Scientist: The target is a nuclear transport factor 2 family protein from Nocardiopsaceae: MTVEKEAGPRLDVDTLRHAVEDRDSEAMLSLFTEDAEYELINRNAPPGSPHALHGREEIGAAVRDVFSRDMTHELVSVVIEEDHAAYEELCTYPDGSRVLAIAMLDLTDGRIASCRTIEAWDE

The starting nanobody, numbered sequentially rather than by an antibody scheme, is: EVQLVESGGGLVQAGGSLRLFCAASGFTVSDYNMAWLRQAPGKRREWVALIFTNGFAKYADSVKDRFTISRDNAKNTVSLQMNSLKPEDTAIYFCARARGFYATLWGQGTQVTVSS

Computed backbone of the complex, before any changes:
Amino acid sequence: MTVEKEAGPRLDVDTLRHAVEDRDSEAMLSLFTEDAEYELINRNAPPGSPHALHGREEIGAAVRDVFSRDMTHELVSVVIEEDHAAYEELCTYPDGSRVLAIAMLDLTDGRIASCRTIEAWDE
Amino acid sequence: EVQLVESGGGLVQAGGSLRLFCAASGFTVSDYNMAWLRQAPGKRREWVALIFTNGFAKYADSVKDRFTISRDNAKNTVSLQMNSLKPEDTAIYFCARARGFYATLWGQGTQVTVSS
């Protein structure tokens, strides 16, 4: 006796690409669960003291800040699994400075429940 | 010339309060995310507080509910109110200009020493 299991919802990559590349904050936020956790690690925020945002309201404030800037965003690559995803994003400021970010995602019903991002900067 | 100059550091007893100031020149503080970082002896420089251009502020877990970052656009300054100070808060404190979460420029720092 075998019970067929249907795969759960997956991350909506079309919405992710649009949100990232067109700097659509509302589309980006629609991808997160309401109580999502977000962490960002860079040279000033090590794994032991990351920048942490709790819930869609705090994540929204940060996303709106980033997407308000005069820079371009490219979704370089995406890897999708049922409960996990990862994506690579390249951002370029008008002066040519670049930021490369890798985000690891845990998904609940196809939406981002946790996101851990590591970024590297040209400078 | 773009500069950040920190002031207000000093010696304070545990449980006390101190307010740090950061004067910016060569740019407008309201156009950037601004931050405070600190470096304790033998440790790496790490973020303490960040305020976004839209006024949203975040704090490292170790200082949450004790420290408050604020901006005075008229004076082109940033400040850090530090309450309930602990010996572990002893460090050189740096004011920084940031892009997003990333500090790109900081000053020479101001020493804060918290004694028992």

Where do they meet?

Colleague: Across target strands bearing Leu40, His51, Leu53, Tyr93 and Trp121, a helix carrying Glu58, Ala62 and Asp65, and the loop from Asn42 to Pro50. The nanobody uses all three CDR loops and part of its framework. Nothing here has been made or measured, so every structure and binding effect is a prediction.

Scientist: The first round is Y102F, in CDR3. What happens?

Colleague: It is predicted to diminish binding. Tyrosine hydrogen-bonds to target Arg43 and rests against Asn42 and Trp121. Phenylalanine keeps Arg43 and Trp121 close and reaches Glu123, but loses the hydrogen bond and Asn42, while binder Trp106 leaves Arg43. The missing hydroxyl probably matters.

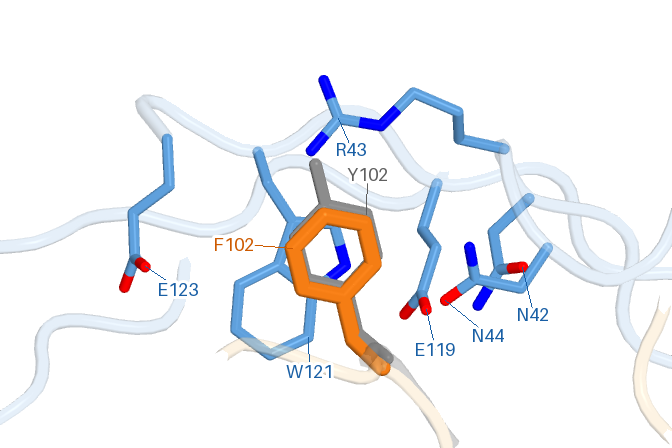
Y102F near target Asn42, Arg43 and Trp121, with the old side chain gray, the new orange and target residues blue. These views use one predicted model apiece and draw its polar contacts as dashes; the text goes by what most predictions agree on, which may be fewer bonds.

Scientist: What about G100D, in the same loop?

Colleague: Predicted affinity decreases sharply, and no reliable pose emerges. Glycine only grazes target Asp65, Arg69 and Tyr93. Aspartate may crowd that space and repel Asp65.

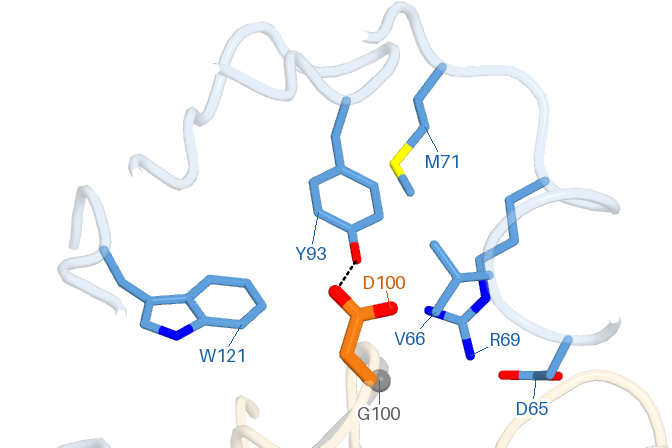
G100D near target Asp65, Arg69 and Tyr93.

Scientist: And its neighbor, with R99Y?

Colleague: That is predicted to boost binding, and it becomes the working design. Tyrosine keeps arginine's contact with target Tyr93 but gives up Trp121 and a salt bridge to Asp95. The backbones of binder Arg45 and Gly100 gain hydrogen bonds to target Asn44 and Asp65, while binder Phe101 loses its own to Asn42 and His51, and Tyr102 leaves Asn42. The loop seems to resettle, though these trades don't clearly explain the gain.

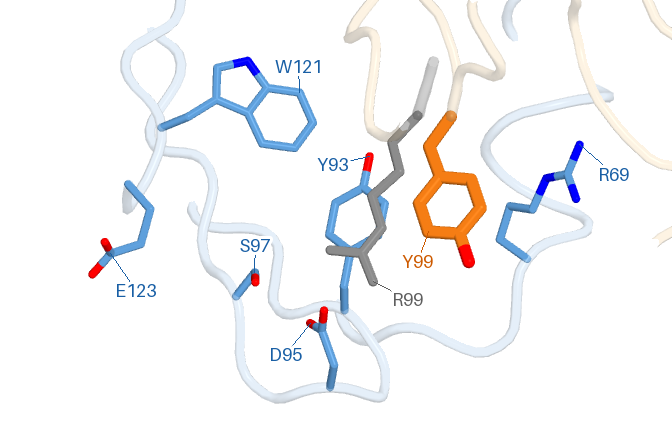
R99Y near target Tyr93, Asp95 and Trp121.

Scientist: With Tyr99 in place, how does Y102D fare?

Colleague: It is predicted to bind far more weakly, with no dependable pose. Aspartate removes a ring lying against target Trp121 and may bring negative charge too near Glu119.

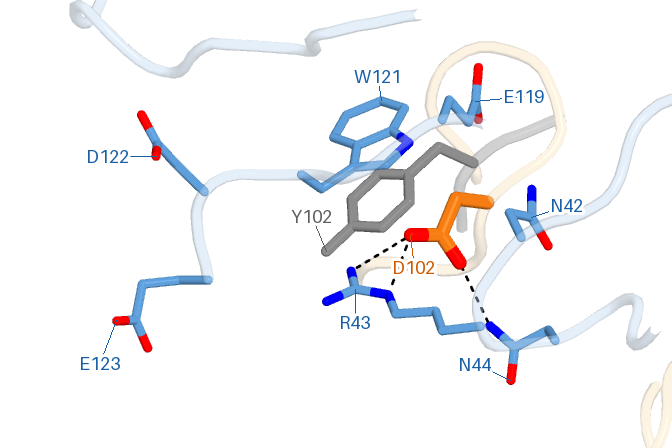
Y102D near target Glu119, Trp121 and Asp122.

Scientist: And the uncharged Y102S?

Colleague: Predicted affinity decreases steeply. Serine still touches target Trp121 and adds a hydrogen bond to Glu119, and binder Phe101 reaches Tyr38. Presumably so short a side chain cannot replace the surface that tyrosine covers.

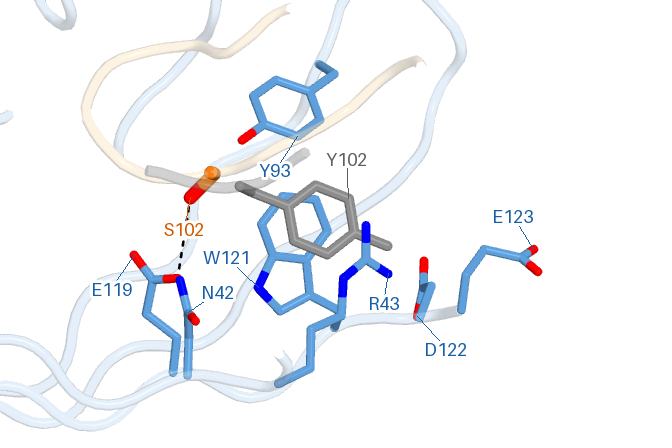
Y102S near target Glu119 and Trp121.

Scientist: What does K58W do, in CDR2?

Colleague: The replacement is predicted to be very harmful. Tryptophan keeps lysine's contacts with target Leu53 and the Ala52 backbone, but loses the salt bridge to Glu58. Binder Trp47 and Phe52 gain contacts, while binder Leu37 and Arg45 release target Asn44, and binder Asp31 releases Arg69. Such scattered changes suggest that the bulky ring shifts the whole nanobody.

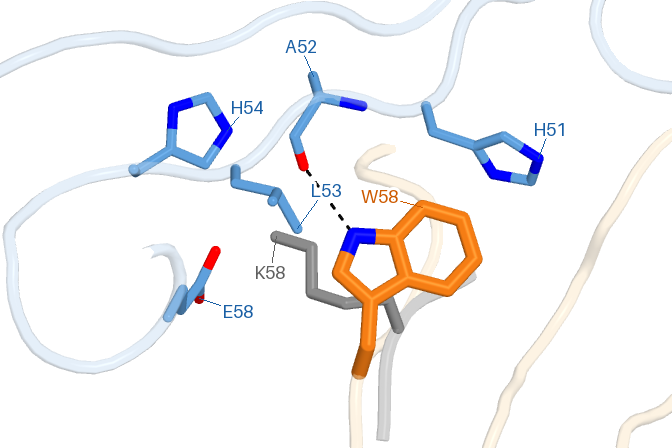
K58W near target Ala52, Leu53 and Glu58.

Scientist: Suppose K58D comes together with F101Y, in CDR3?

Colleague: The pair is predicted to diminish binding greatly, leaving no trustworthy pose. Aspartate would face target Glu58 with a like charge. Tyrosine adds a hydroxyl where phenylalanine nestles among target Leu40, His51, Leu53 and Ala62, a mostly nonpolar pocket. Either could be responsible.

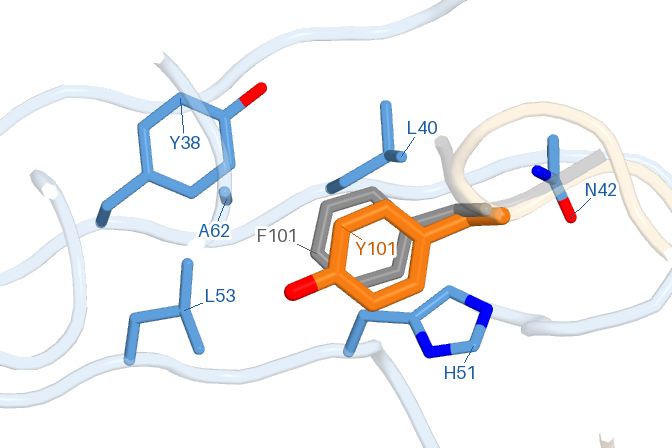
F101Y near target Leu40, His51, Leu53 and Ala62.

Scientist: And F101Y with Y102R?

Colleague: That variant is predicted to bind much more weakly, and its placement is uncertain. It alters both the ring in that pocket and the ring against target Trp121, so this round cannot separate their effects.

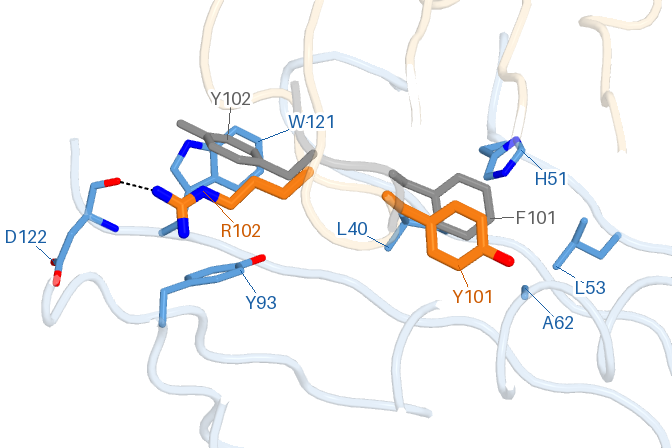
F101Y and Y102R near target Leu40, His51, Leu53 and Trp121.

Scientist: How about Y32F in CDR1 with F52R in CDR2?

Colleague: Predicted affinity decreases markedly, without a credible pose. Binder Tyr32 only brushes target Arg69, whereas Phe52 covers Ala61 and Ala62. Those alanines offer little to a charged arginine, which makes F52R a plausible but unproven cause.

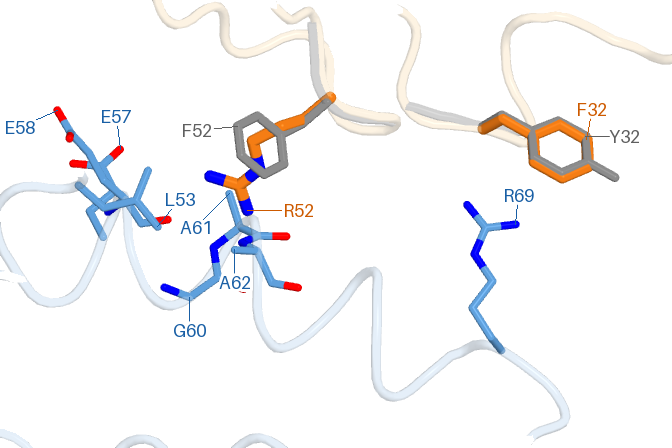
Y32F and F52R, laid onto the earlier pose, near target Ala61, Ala62 and Arg69.

Scientist: What of F56I, also in CDR2?

Colleague: It is predicted to be severely harmful, and the nanobody finds no convincing position. Phenylalanine lies against target Glu58 and Ala61. Isoleucine is hydrophobic too, but its branched shape may cover the helix less well than a flat ring.

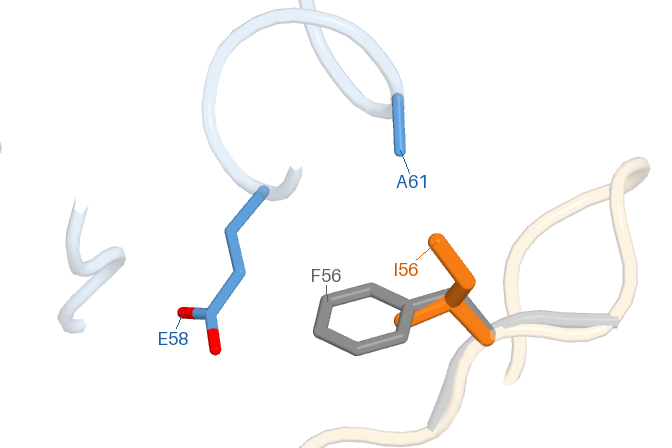
F56I, laid onto the earlier pose, near target Glu58 and Ala61.

Scientist: What does Y102R do alone?

Colleague: This variant is predicted to bind more tightly and becomes the working design. Where tyrosine touches just target Trp121, arginine also lies along Val99, hydrogen-bonds to Tyr93 and forms a salt bridge with Glu119. Its long stem and charged tip seem to suit this mixed surface. That also implicates F101Y in the earlier loss with this pair.

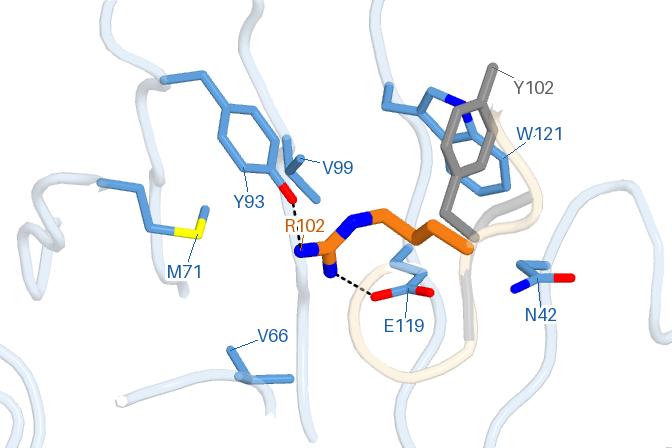
Y102R near target Tyr93, Val99, Glu119 and Trp121.

Scientist: From there, what about Y32L with G100L?

Colleague: Together they are predicted to diminish binding drastically, and no pose is reliable. Binder Tyr32 now rests on target Arg69, and the Gly100 backbone bonds to Asp65. Leucine could weaken the first contact or crowd the second.

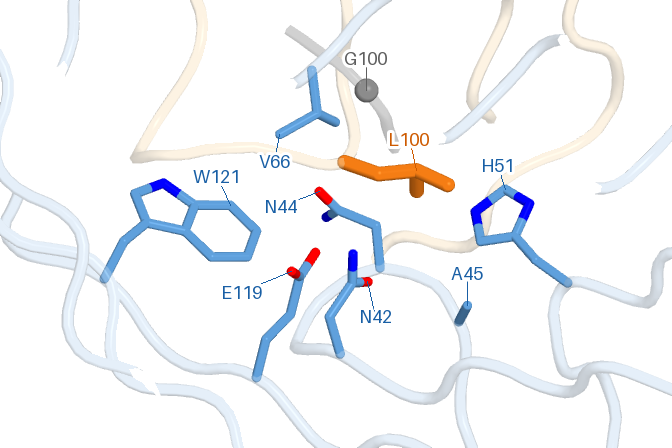
G100L, laid onto the earlier pose, near target Asn42, Val66 and Trp121.

Scientist: And Y32L with F101Q?

Colleague: Predicted affinity again decreases heavily, with the pose unresolved. Besides losing the ring on target Arg69, the binder offers a polar amide to the pocket around Leu40 and Leu53. That looks unfavorable, but neither replacement is isolated.

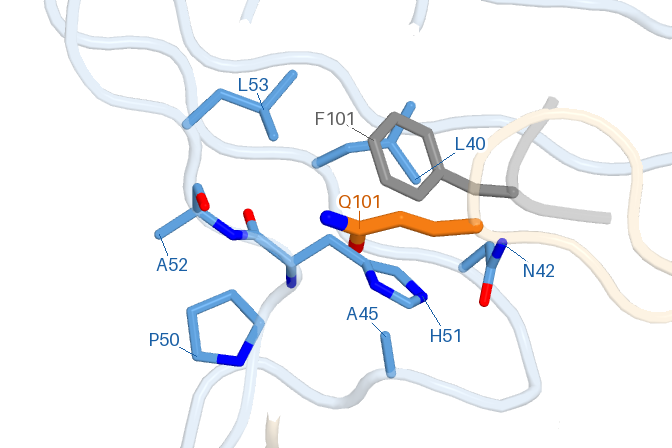
F101Q, laid onto the earlier pose, near target Leu40, His51 and Leu53.

Scientist: How do T53Y, in CDR2, and R102V fare?

Colleague: They are predicted to be strongly harmful. Tyrosine settles against target Asp65, which threonine hardly reaches, and the backbone of binder Ala103 bonds to Arg43. But valine keeps only Trp121, losing Tyr93, Val99 and Glu119. Its short reach may be the problem, although T53Y could contribute.

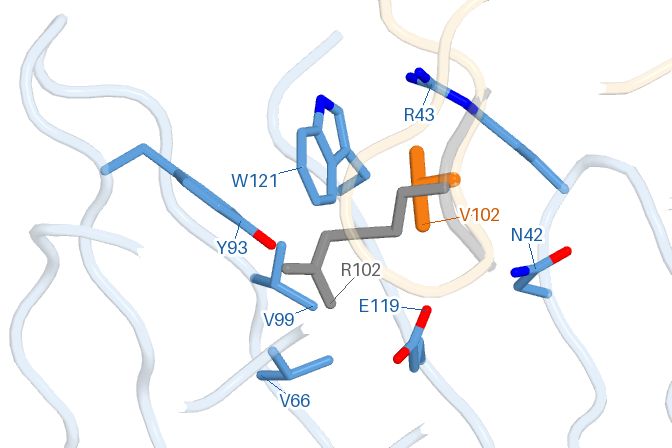
R102V near target Tyr93, Val99, Glu119 and Trp121.

Scientist: What about F101W by itself?

Colleague: It is predicted to bind more weakly. Tryptophan occupies the same pocket and extends to target Tyr38, but the backbone hydrogen bond to Asn42 disappears, as does binder Arg102's bond to Tyr93. The larger ring may nudge the loop out of position.

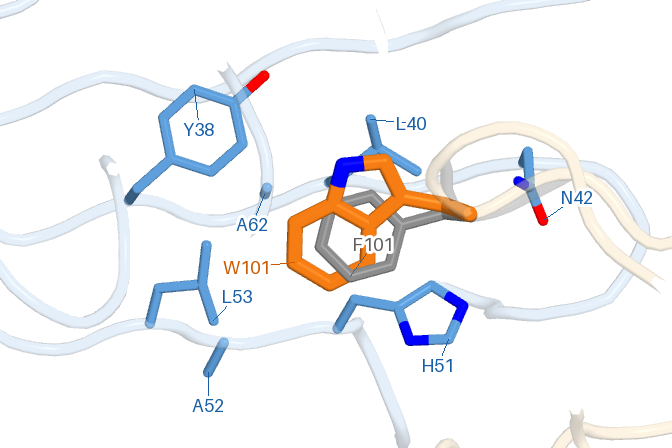
F101W near target Tyr38, Leu40, Asn42 and His51.

Scientist: And N33I, in CDR1, with K58N?

Colleague: Predicted affinity increases, so both carry forward in the working design. Isoleucine packs against target Asp65 in place of asparagine's hydrogen bond. Asn58 keeps the bond to the target's Ala52 backbone but drops Leu53 and the Glu58 salt bridge, while binder Leu50 gains His51. Neither replacement can take sole credit, but that salt bridge appears dispensable here.

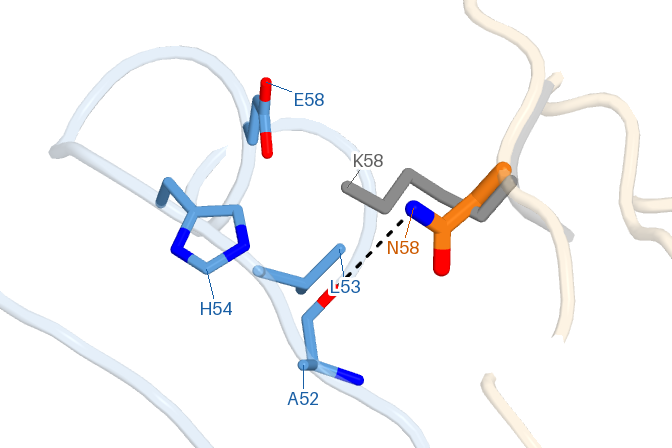
K58N near target Ala52, Leu53 and Glu58.

Scientist: What happens with Y32F and R102Y?

Colleague: The combination is predicted to diminish binding. Phe32 stays on target Arg69. Arg102 by now lacks its salt bridge and simply lies on target Tyr93, Val99 and Trp121; tyrosine preserves those contacts and bonds to Ser97. Binder Tyr99 gains target Pro94, but Phe101 loses its backbone bond to Asn42. The contacts give no clear explanation.

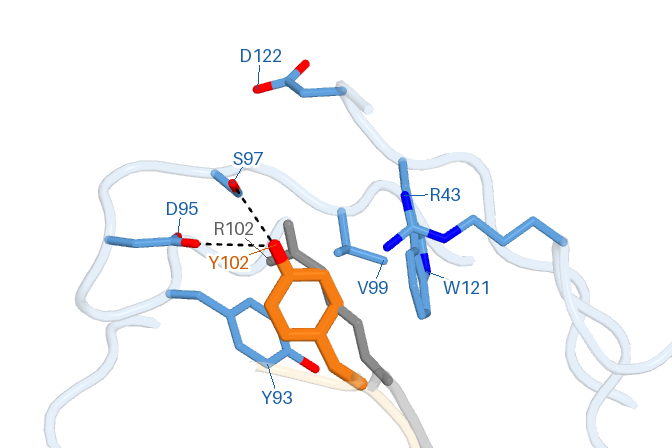
R102Y near target Tyr93, Ser97, Val99 and Trp121.

Scientist: And R102F alone?

Colleague: It is predicted to bind far more weakly, with no dependable pose. Phenylalanine might be expected to suit target Tyr93, Val99 and Trp121, so hydrophobic surface seems insufficient. As in the first round, a polar tip may matter.

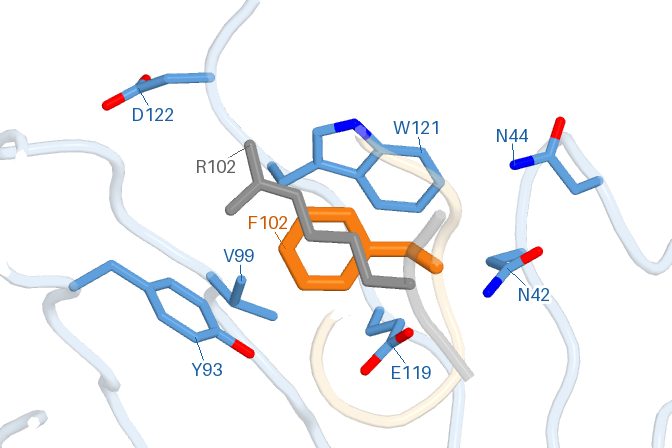
R102F near target Tyr93, Val99 and Trp121.

Scientist: What about G100P with F101W?

Colleague: Predicted affinity decreases substantially. Proline touches target Val66, Met71 and Tyr93, but lacks a backbone NH and loses glycine's bond to Asp65. Tryptophan loses Leu53 and the Asn42 bond. Binder Trp47, Phe52 and Thr53 gain contacts, while Tyr32, Arg45 and Leu50 lose theirs. F101W is already unfavorable alone, and proline may distort the loop further.

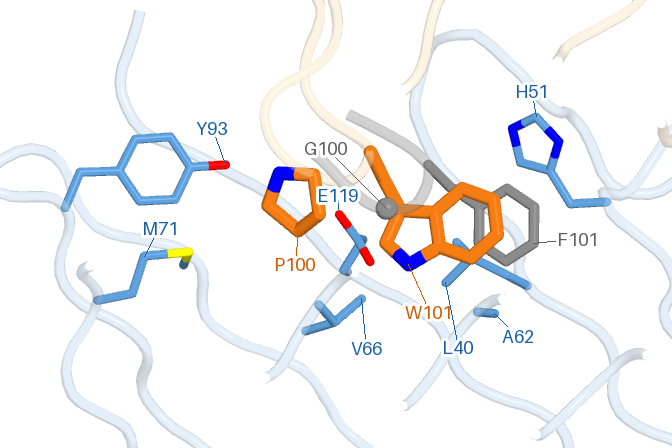
G100P and F101W near target Leu40, His51, Val66 and Tyr93.

Scientist: Which design comes out best overall?

Colleague: The one carrying N33I, K58N, R99Y and Y102R, which has a confidently modelled interface and is predicted to bind far more tightly than the start: EVQLVESGGGLVQAGGSLRLFCAASGFTVSDYIMAWLRQAPGKRREWVALIFTNGFANYADSVKDRFTISRDNAKNTVSLQMNSLKPEDTAIYFCARAYGFRATLWGQGTQVTVSS

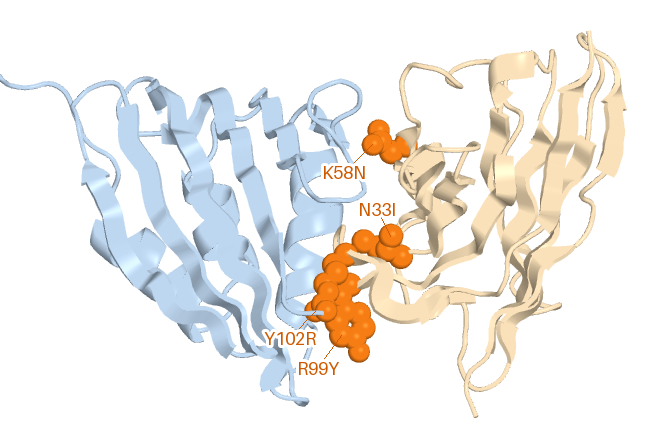
The final complex, with the target pale blue, the binder pale orange and side chains that differ from the start as orange spheres.

Scientist: So what does this target want from a binder?

Colleague: The predictions favor a snug CDR3. That means tyrosine at binder position 99 against target Tyr93, glycine at 100 with its backbone bonded to Asp65, and phenylalanine at 101 in the pocket of Leu40, His51, Leu53 and Ala62. Position 102 does best with a long, polar-tipped arginine across target Tyr93, Val99 and Trp121.

Around that core, they favor keeping binder Phe52 and Phe56 on the helix and Tyr32 on target Arg69, with Ile33 and Asn58 as a pair. Framework Trp47, never varied, holds the target's Asn44 to His51 stretch. They disfavor side chains at 100, larger or more polar residues at 101, short, acidic or wholly nonpolar ones at 102, isoleucine at 56 and tryptophan at 58.